A lone proline, set in a short helix beside a pair of glutamates, marks this site on the SHSP domain-containing protein of Cylicocyclus nassatus. Most of the remaining site lies on β-strands, where leucines mix with small polar residues. The binder is a nanobody, numbered sequentially along its chain rather than by an antibody scheme. Every structure and every effect on binding described here is computed, not measured.

Target sequence: MAKIVNDDSKLSISLNVKQFKPEELSVNLDGRTLKIEGKQEIKEENAYTVRTFVRQWRLPKKVDVEQLKSTLTEDGHLAVDAPKISKKTSTPRSIEIQKTAPPKENEKLNEH

Starting nanobody: EVQLVESGGGLVQAGGSLRLSCVASGITFGLNHMAWYRQPPGNERDWVATITRSLALYADSVKGRFTVSRDNAKNTLYLQMNSLEPEDTATYYCWDKRNNIWGQGTLVTVSS

A model of the two together, with the target as the first chain:
């Protein structure tokens, strides 16, 4: 179960991956699609098990993917954090000083 | 045959910075799943960070202080280590998951 914080200032995703070793996990971003994957192979004398998962989210445009950070906590959670872009934007500076953008409401993060 | 050679280790004062390099030879597809591990004196090898195709994943103990990056044109993986602490003292190894190979290691000593 993923825990998601998606407010005006940031996006935070936390996924319990306790069953996976760090070397079995990967995090990738393709455009605005964040994909978290795990794959483990367990070989036993008379058994062979493959356990995999894929979790995927489309990140809202306000999320600054250039500052996205991923960590694996000691309690086995993979945490992905990114700030949201709060730009004074493309307002021409030859005319006036940039105003603060109004806060945006939280958007529900869609999982693909 | 794939070979990994780490460099850039040395003695540094607490609070200082170091940049480690891991040069790969014999790789034909780029550095798509690589990791840094470290082995403190007298201890087991601990995972530090992983970089996959587009993003990096960090151990909680190094988040915000260490940054992994990659230059595929030079077949080189980097670990930028900032705000170093004596607990970061270890031999640092790079690991290539695809070929399951390790480099020889580079020693980092952080003095208090």
């Amino acid at each position: 179960m993923a825990k998601i914080v998606n407010d005006d200032s940031k996006l935070s995703i936390s996924l319990n991956v306790k069953q996976f070793k760090p070397e079995e996990l990967s995090v990738n971003l393709d455009g605005r699609t964040l994909k978290i994957e795990g794959k483990q192979e367990i070989k036993e004398e008379n058994a062979y098990t493959v356990r995999t998962f894929v979790r995927q989210w489309r990140l809202p445009k306000k999320v600054d993917v250039e500052q996205l950070k991923s960590t694996l906590t000691e309690d086995g959670h993979l945490a992905v954090d990114a700030p949201k872009i709060s730009k004074k934007t493309s307002t021409p500076r030859s005319i006036e000083i940039q105003k603060t953008a109004p806060p945006k409401e939280n958007e529900k993060l869609n999982e693909h | 045959e794939v070979q990994l050679v780490e460099s850039g280790g040395g003695l540094v004062q607490a609070g200082g910075s170091l940049r480690l390099s891991c040069v790969a030879s014999g790789i034909t597809f780029g550095l798509n799943h690589m990791a840094w591990y470290r082995q403190p004196p007298g201890n087991e090898r601990d995972w530090v960070a992983t970089i996959t195709r587009s993003l990096a994943l960090y151990a909680d103990s190094v988040k915000g202080r260490f940054t992994v990056s990659r230059d595929n044109a030079k077949n080189t993986l980097y670990l930028q280590m900032n705000s170093l602490e004596p607990e970061d003292t270890a031999t640092y190894y790079c690991w290539d998951k695809r070929n399951n190979i390790w480099g020889q290691g580079t020693l980092v000593t952080v003095s208090s």

The starting nanobody meets two stretches of the target mainly through CDR2. Binder residues T52 to L55 lie along target S26 to L29, while binder L57 and Y58, with framework D60 and K63, meet target S70 to T73. Framework W47 rests against target P22 and L72, and framework Y37 joins CDR3 residues W95 and K97 around target E23. All changes are in the binder, and each mutant is compared with its parent, the best design up to that point.

T52A+L55V+A56V+Y58F ranks far lower than the starting design. In the parent, T52 hydrogen-bonds to target N28 and the V27 backbone, and L55 reaches target L68. Alanine has no hydroxyl and valine has less reach, so either could matter, but the mutant cannot be placed reliably on the target.

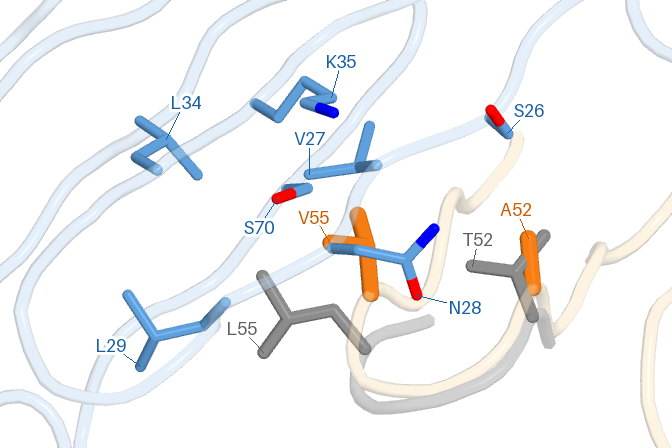
L55V and T52A overlaid on the parent's pose near target S26 to L29, with old side chains gray, new ones orange and target residues blue. The close-ups each come from a single predicted structure, whose polar contacts are dashed; a bond that most other predictions lack is treated as absent in the text.

T52I+S54G+A56L+A59F is a large predicted loss. It removes the hydroxyls of T52 and S54, both hydrogen-bond partners of target N28, and enlarges two alanines that only graze target S70 and L72. No dependable complex emerges, leaving lost bonds and added bulk both plausible as causes.

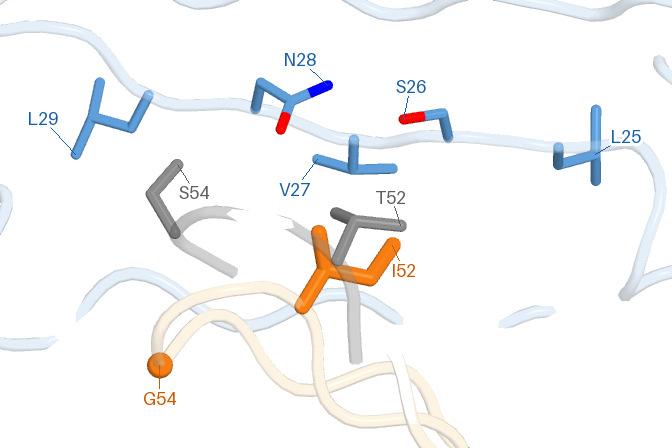
T52I and S54G beside target L25 to L29.

T52I+Y58P scores far below the parent, and its binding mode is uncertain. Isoleucine keeps threonine's branching but cannot make its side-chain hydrogen bonds. The backbone of Y58 pairs with that of target S70 and L72, an arrangement that proline, lacking an amide hydrogen, probably disrupts.

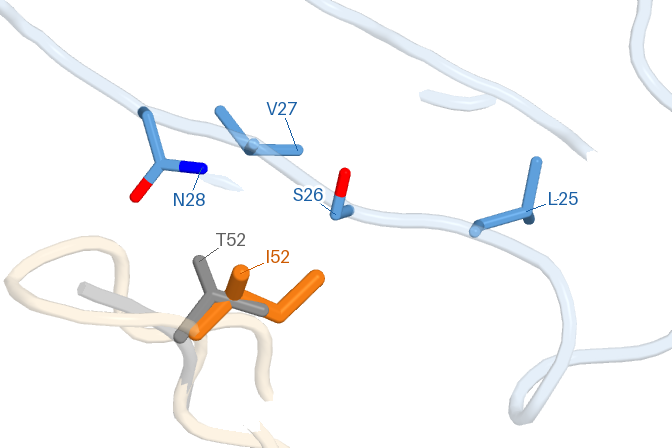
T52I superimposed on the parent's pose, with target L25 to N28.

L55V+Y58N is expected to hurt badly. V55 still touches target V27, N28 and L29 but no longer reaches L68. N58 preserves the backbone pairing with target S70 and L72, and the binder's A56 backbone gains a bond to target S70. The lost nonpolar contact may contribute, though its effect cannot be separated from removal of the tyrosine ring.

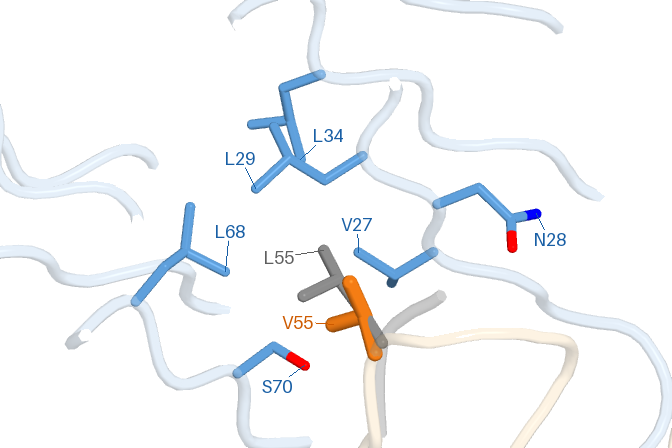
L55V among target V27, N28, L29 and L68.

With L55G+L57V, the mutant is far inferior by the score and has no trustworthy pose. The parent's leucines span both target stretches, L55 against V27 to L29 and L68, and L57 against S70 to L72 and L78. Trimming both probably gives up much of the buried nonpolar surface.

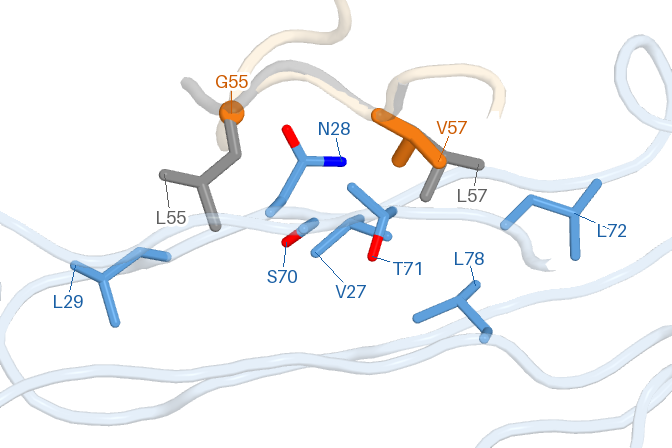
L57V and L55G laid over the parent's pose, with target V27 to L29, S70 to L72 and L78.

R53F+S54I+A56V+Y58W ranks much lower. In the parent, R53 and S54 hydrogen-bond to target N28, and S54 also bonds to the target L29 backbone. Bulky hydrophobic replacements may suit this polar patch poorly, but the mutant's placement is too uncertain to confirm that.

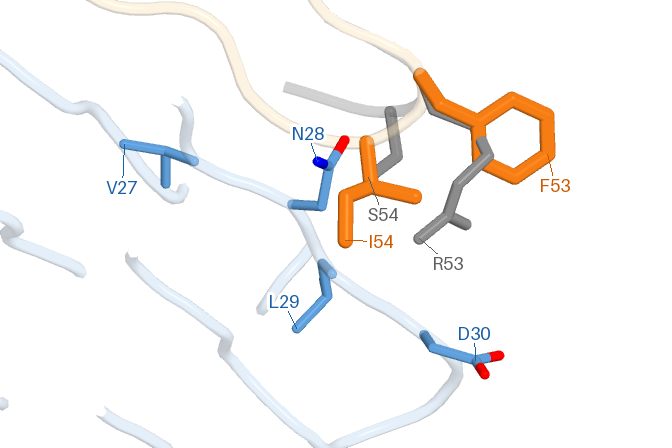
S54I and R53F overlaid on the parent's pose beside target V27 to D30.

S54N is a predicted gain and becomes the parent. Asparagine keeps serine's packing against target L29 and its bond to that residue's backbone, while the position's bonds to target N28 disappear. The longer amide may meet the backbone at a better angle, but the contacts alone do not explain the gain.

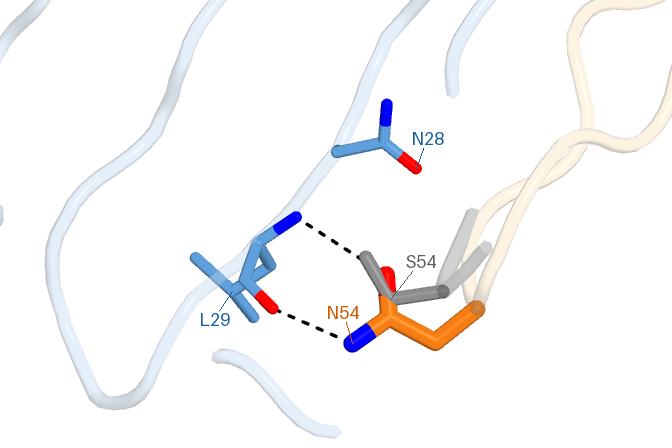
S54N next to target N28 and L29.

T52N+A56P scores far below this new parent. N52 bonds to and lies against target S26, giving up threonine's bonds to target V27 and N28, and the binder's R53 backbone also lets go of target N28. P56, like alanine, only brushes target S70. The pair appears to loosen the loop's hold on the strand.

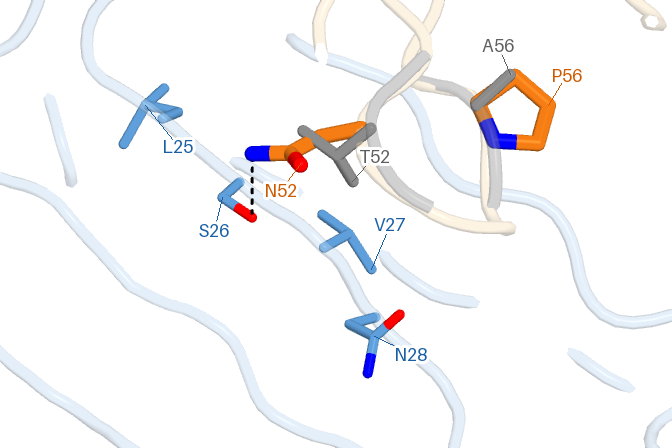
T52N and A56P with target L25 to N28.

T50D+T52K+Y58R+K97Y brings a large predicted loss, with no reliable structure for the complex. T50 has no stable target contact to lose, but T52 bonds to target V27 and N28, and K97 to the target E23 backbone. Replacing those partners while adding charges to CDR2 offers several possible causes.

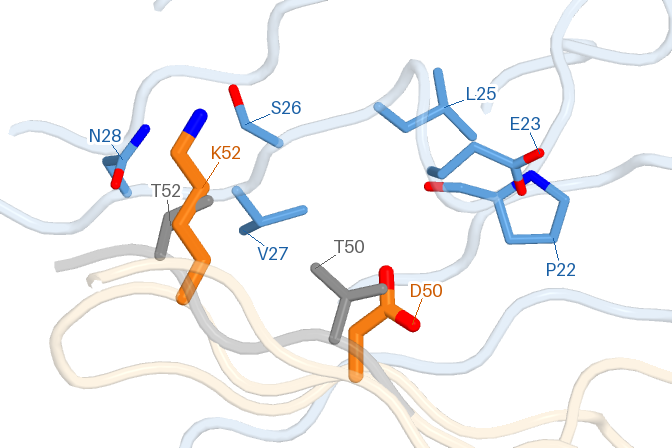
T52K and T50D near target P22, E23 and L25 to N28.

T52Q+R53G is far inferior by the score, and its position on the target is unresolved. Glutamine is polar but may be too long to reproduce threonine's bonds to target V27 and N28. R53 bonds to target N28 through its backbone, which glycine could also do, though with more flexibility.

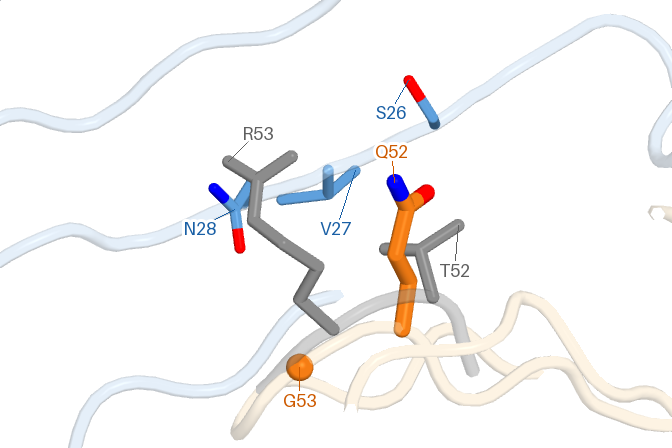
T52Q and R53G alongside target S26, V27 and N28.

N32F+T52N+R53G+A56P ranks higher, and all four changes carry forward. N52 now bonds to the target backbone at E23 and L25, in place of threonine's bonds to V27 and N28. G53 only skims the strand, while binder N54 gains backbone pairing with target V27, plus a backbone bond and packing with target N28. Binder L55 loses contact with target N28 and L68. P56 stays marginal, and F32, in CDR1, makes no lasting contact.

Since T52N+A56P alone is a large loss on the same parent, N32F, R53G or both must make the difference. Glycine plausibly lets the loop adopt a shape in which both asparagines reach target backbone, but no mutant isolates it.

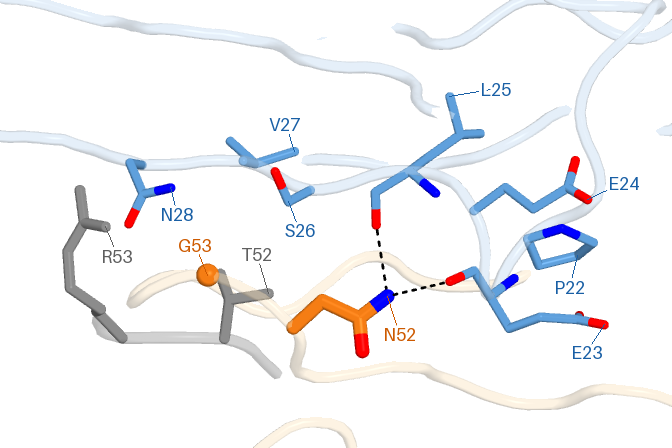
T52N and R53G along target P22 to N28.

N52R is expected to hurt severely. Arginine still rests against target S26 but loses the bonds to the target backbone at E23 and L25. This single change suggests that a short, well-placed amide matters more here than a positive charge near the target's glutamates.

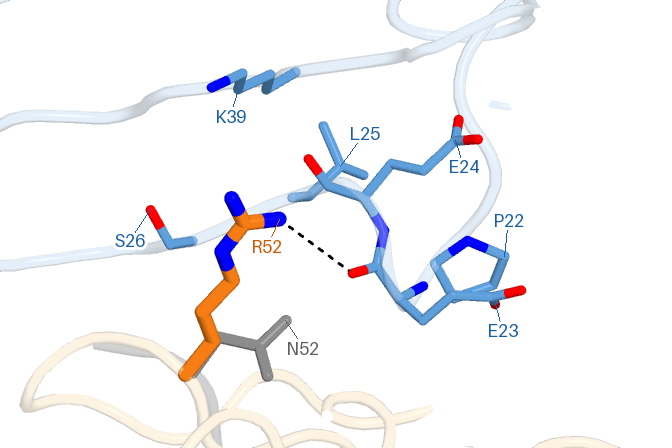
N52R with target P22 to S26 and K39.

L57T scores below the parent. Threonine keeps contact with target S70 to L72 and adds a hydrogen bond to S70, but loses target L25 and L78. Elsewhere, binder N52 gains a backbone bond to target S26, and binder L55 trades target L29 for L68. The new polar bonds apparently do not repay the lost packing against the target's leucines.

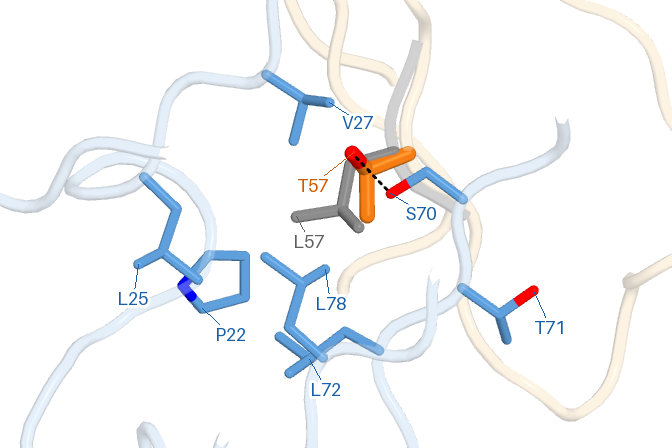
L57T among target L25, V27, S70 to L72 and L78.

T50S+G53S+L57T+K97A ranks far lower and yields no credible pose. It repeats the unfavorable L57T, restricts the backbone at position 53 and removes the lysine side chain that engages target E23. T50 only grazes target P22 and E23. The drop exceeds that of L57T alone, so the other changes probably add to the cost.

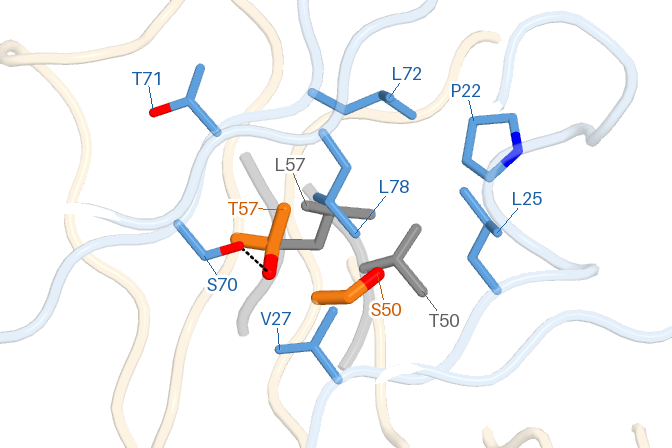
L57T and T50S near target P22, L25, L72 and L78.

For T50F+N54Y, the result is a large predicted loss. The parent's N54 fits closely along target V27 to L29, hydrogen-bonding as it goes, and T50 sits at the edge of the target helix. Aromatic rings could crowd either spot, although no reliable pose is available to show it.

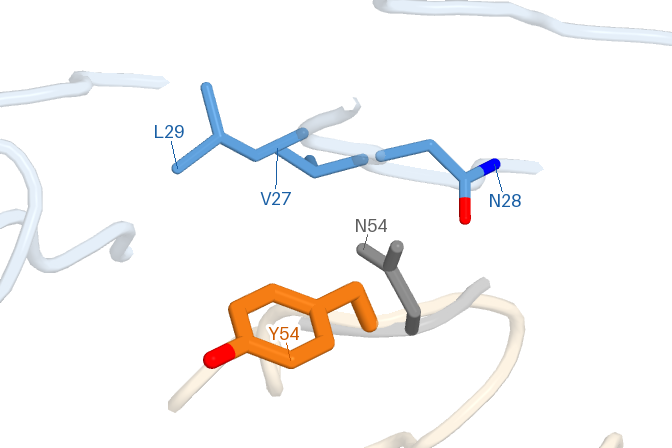
N54Y beside target V27, N28 and L29.

F32Y+N52T+G53R+P56A is inferior by the score. It restores the earlier CDR2, with T52 bonding to target V27 and N28, and L55 again touching target N28 and L68. However, binder N54 and L55 both lose their backbone pairing with target V27, and Y32 makes no stable contact. This suggests that the pairing is worth more than the recovered contacts.

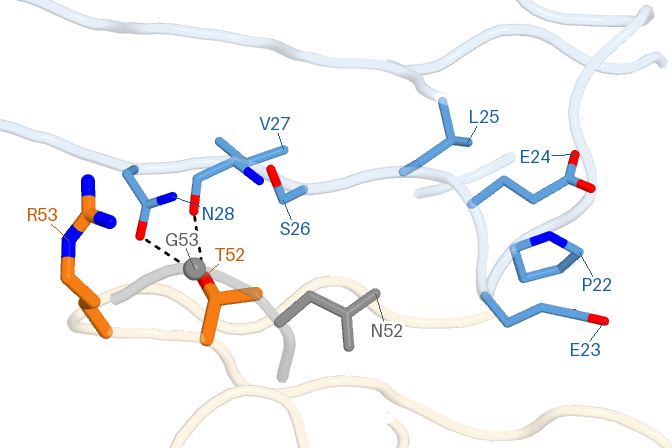
N52T and G53R along target P22 to N28.

L57I+Y58D scores above the parent and is kept. I57 retains target L25, S70, L72 and L78 and exchanges target T71 for V27, while binder D60 picks up contact with target T71. D58 makes the same backbone bonds to target S70 and L72 as tyrosine. Isoleucine may fit the nonpolar surface between the strands better, but neither change is tested alone.

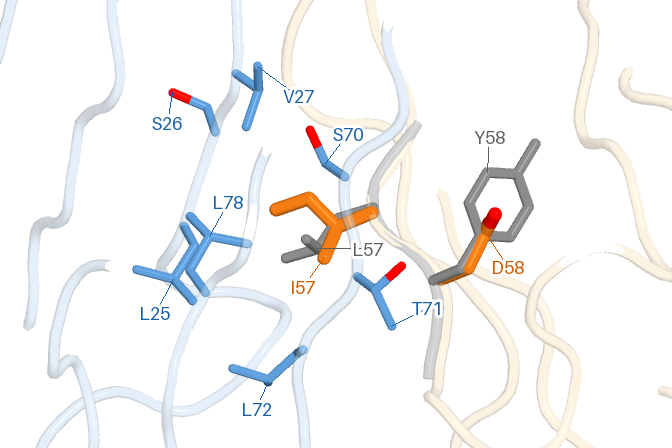
L57I and Y58D with target L25 to V27, S70 to L72 and L78.

That mutant is the best design overall. It carries N32F+T52N+R53G+S54N+A56P+L57I+Y58D, ranks far higher than the start and has a confidently predicted interface.

Final nanobody: EVQLVESGGGLVQAGGSLRLSCVASGITFGLFHMAWYRQPPGNERDWVATINGNLPIDADSVKGRFTVSRDNAKNTLYLQMNSLEPEDTATYYCWDKRNNIWGQGTLVTVSS

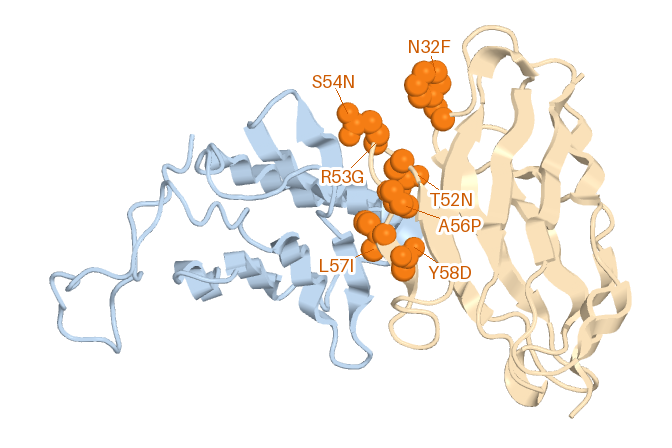
The whole final complex, with the target pale blue, the binder pale orange and side chains that differ from the start as orange spheres.

The predictions favor a binder that pairs its backbone with both target stretches and fills the space between them with aliphatic side chains. Binder positions 54 and 55 pair with target V27, and positions 58 and 60 with the target's S70 to L72 stretch. Position 57 does best with isoleucine or leucine, reaching target L25, L72 and L78, and every improved design keeps leucine at 55. The backbone bonds at 58 persist with tyrosine, asparagine or aspartate, so they seem to depend little on which of these is present.

Compact polar residues are favored at binder positions 52 and 54, where they can bond to target backbone. Asparagine is preferred at 54, while at 52 it appears in a gain only alongside F32, G53 and P56, which are best carried as a set. The best design also retains binder W47 against target P22 and L72, K63 against target T71, and W95 and K97 at target E23. The predictions argue directly against arginine at 52 and threonine at 57. Less certainly, because the changes come in combinations, they disfavor other long or nonpolar residues at 52, bulk at 50 and 54, smaller side chains at 55 and proline at 58.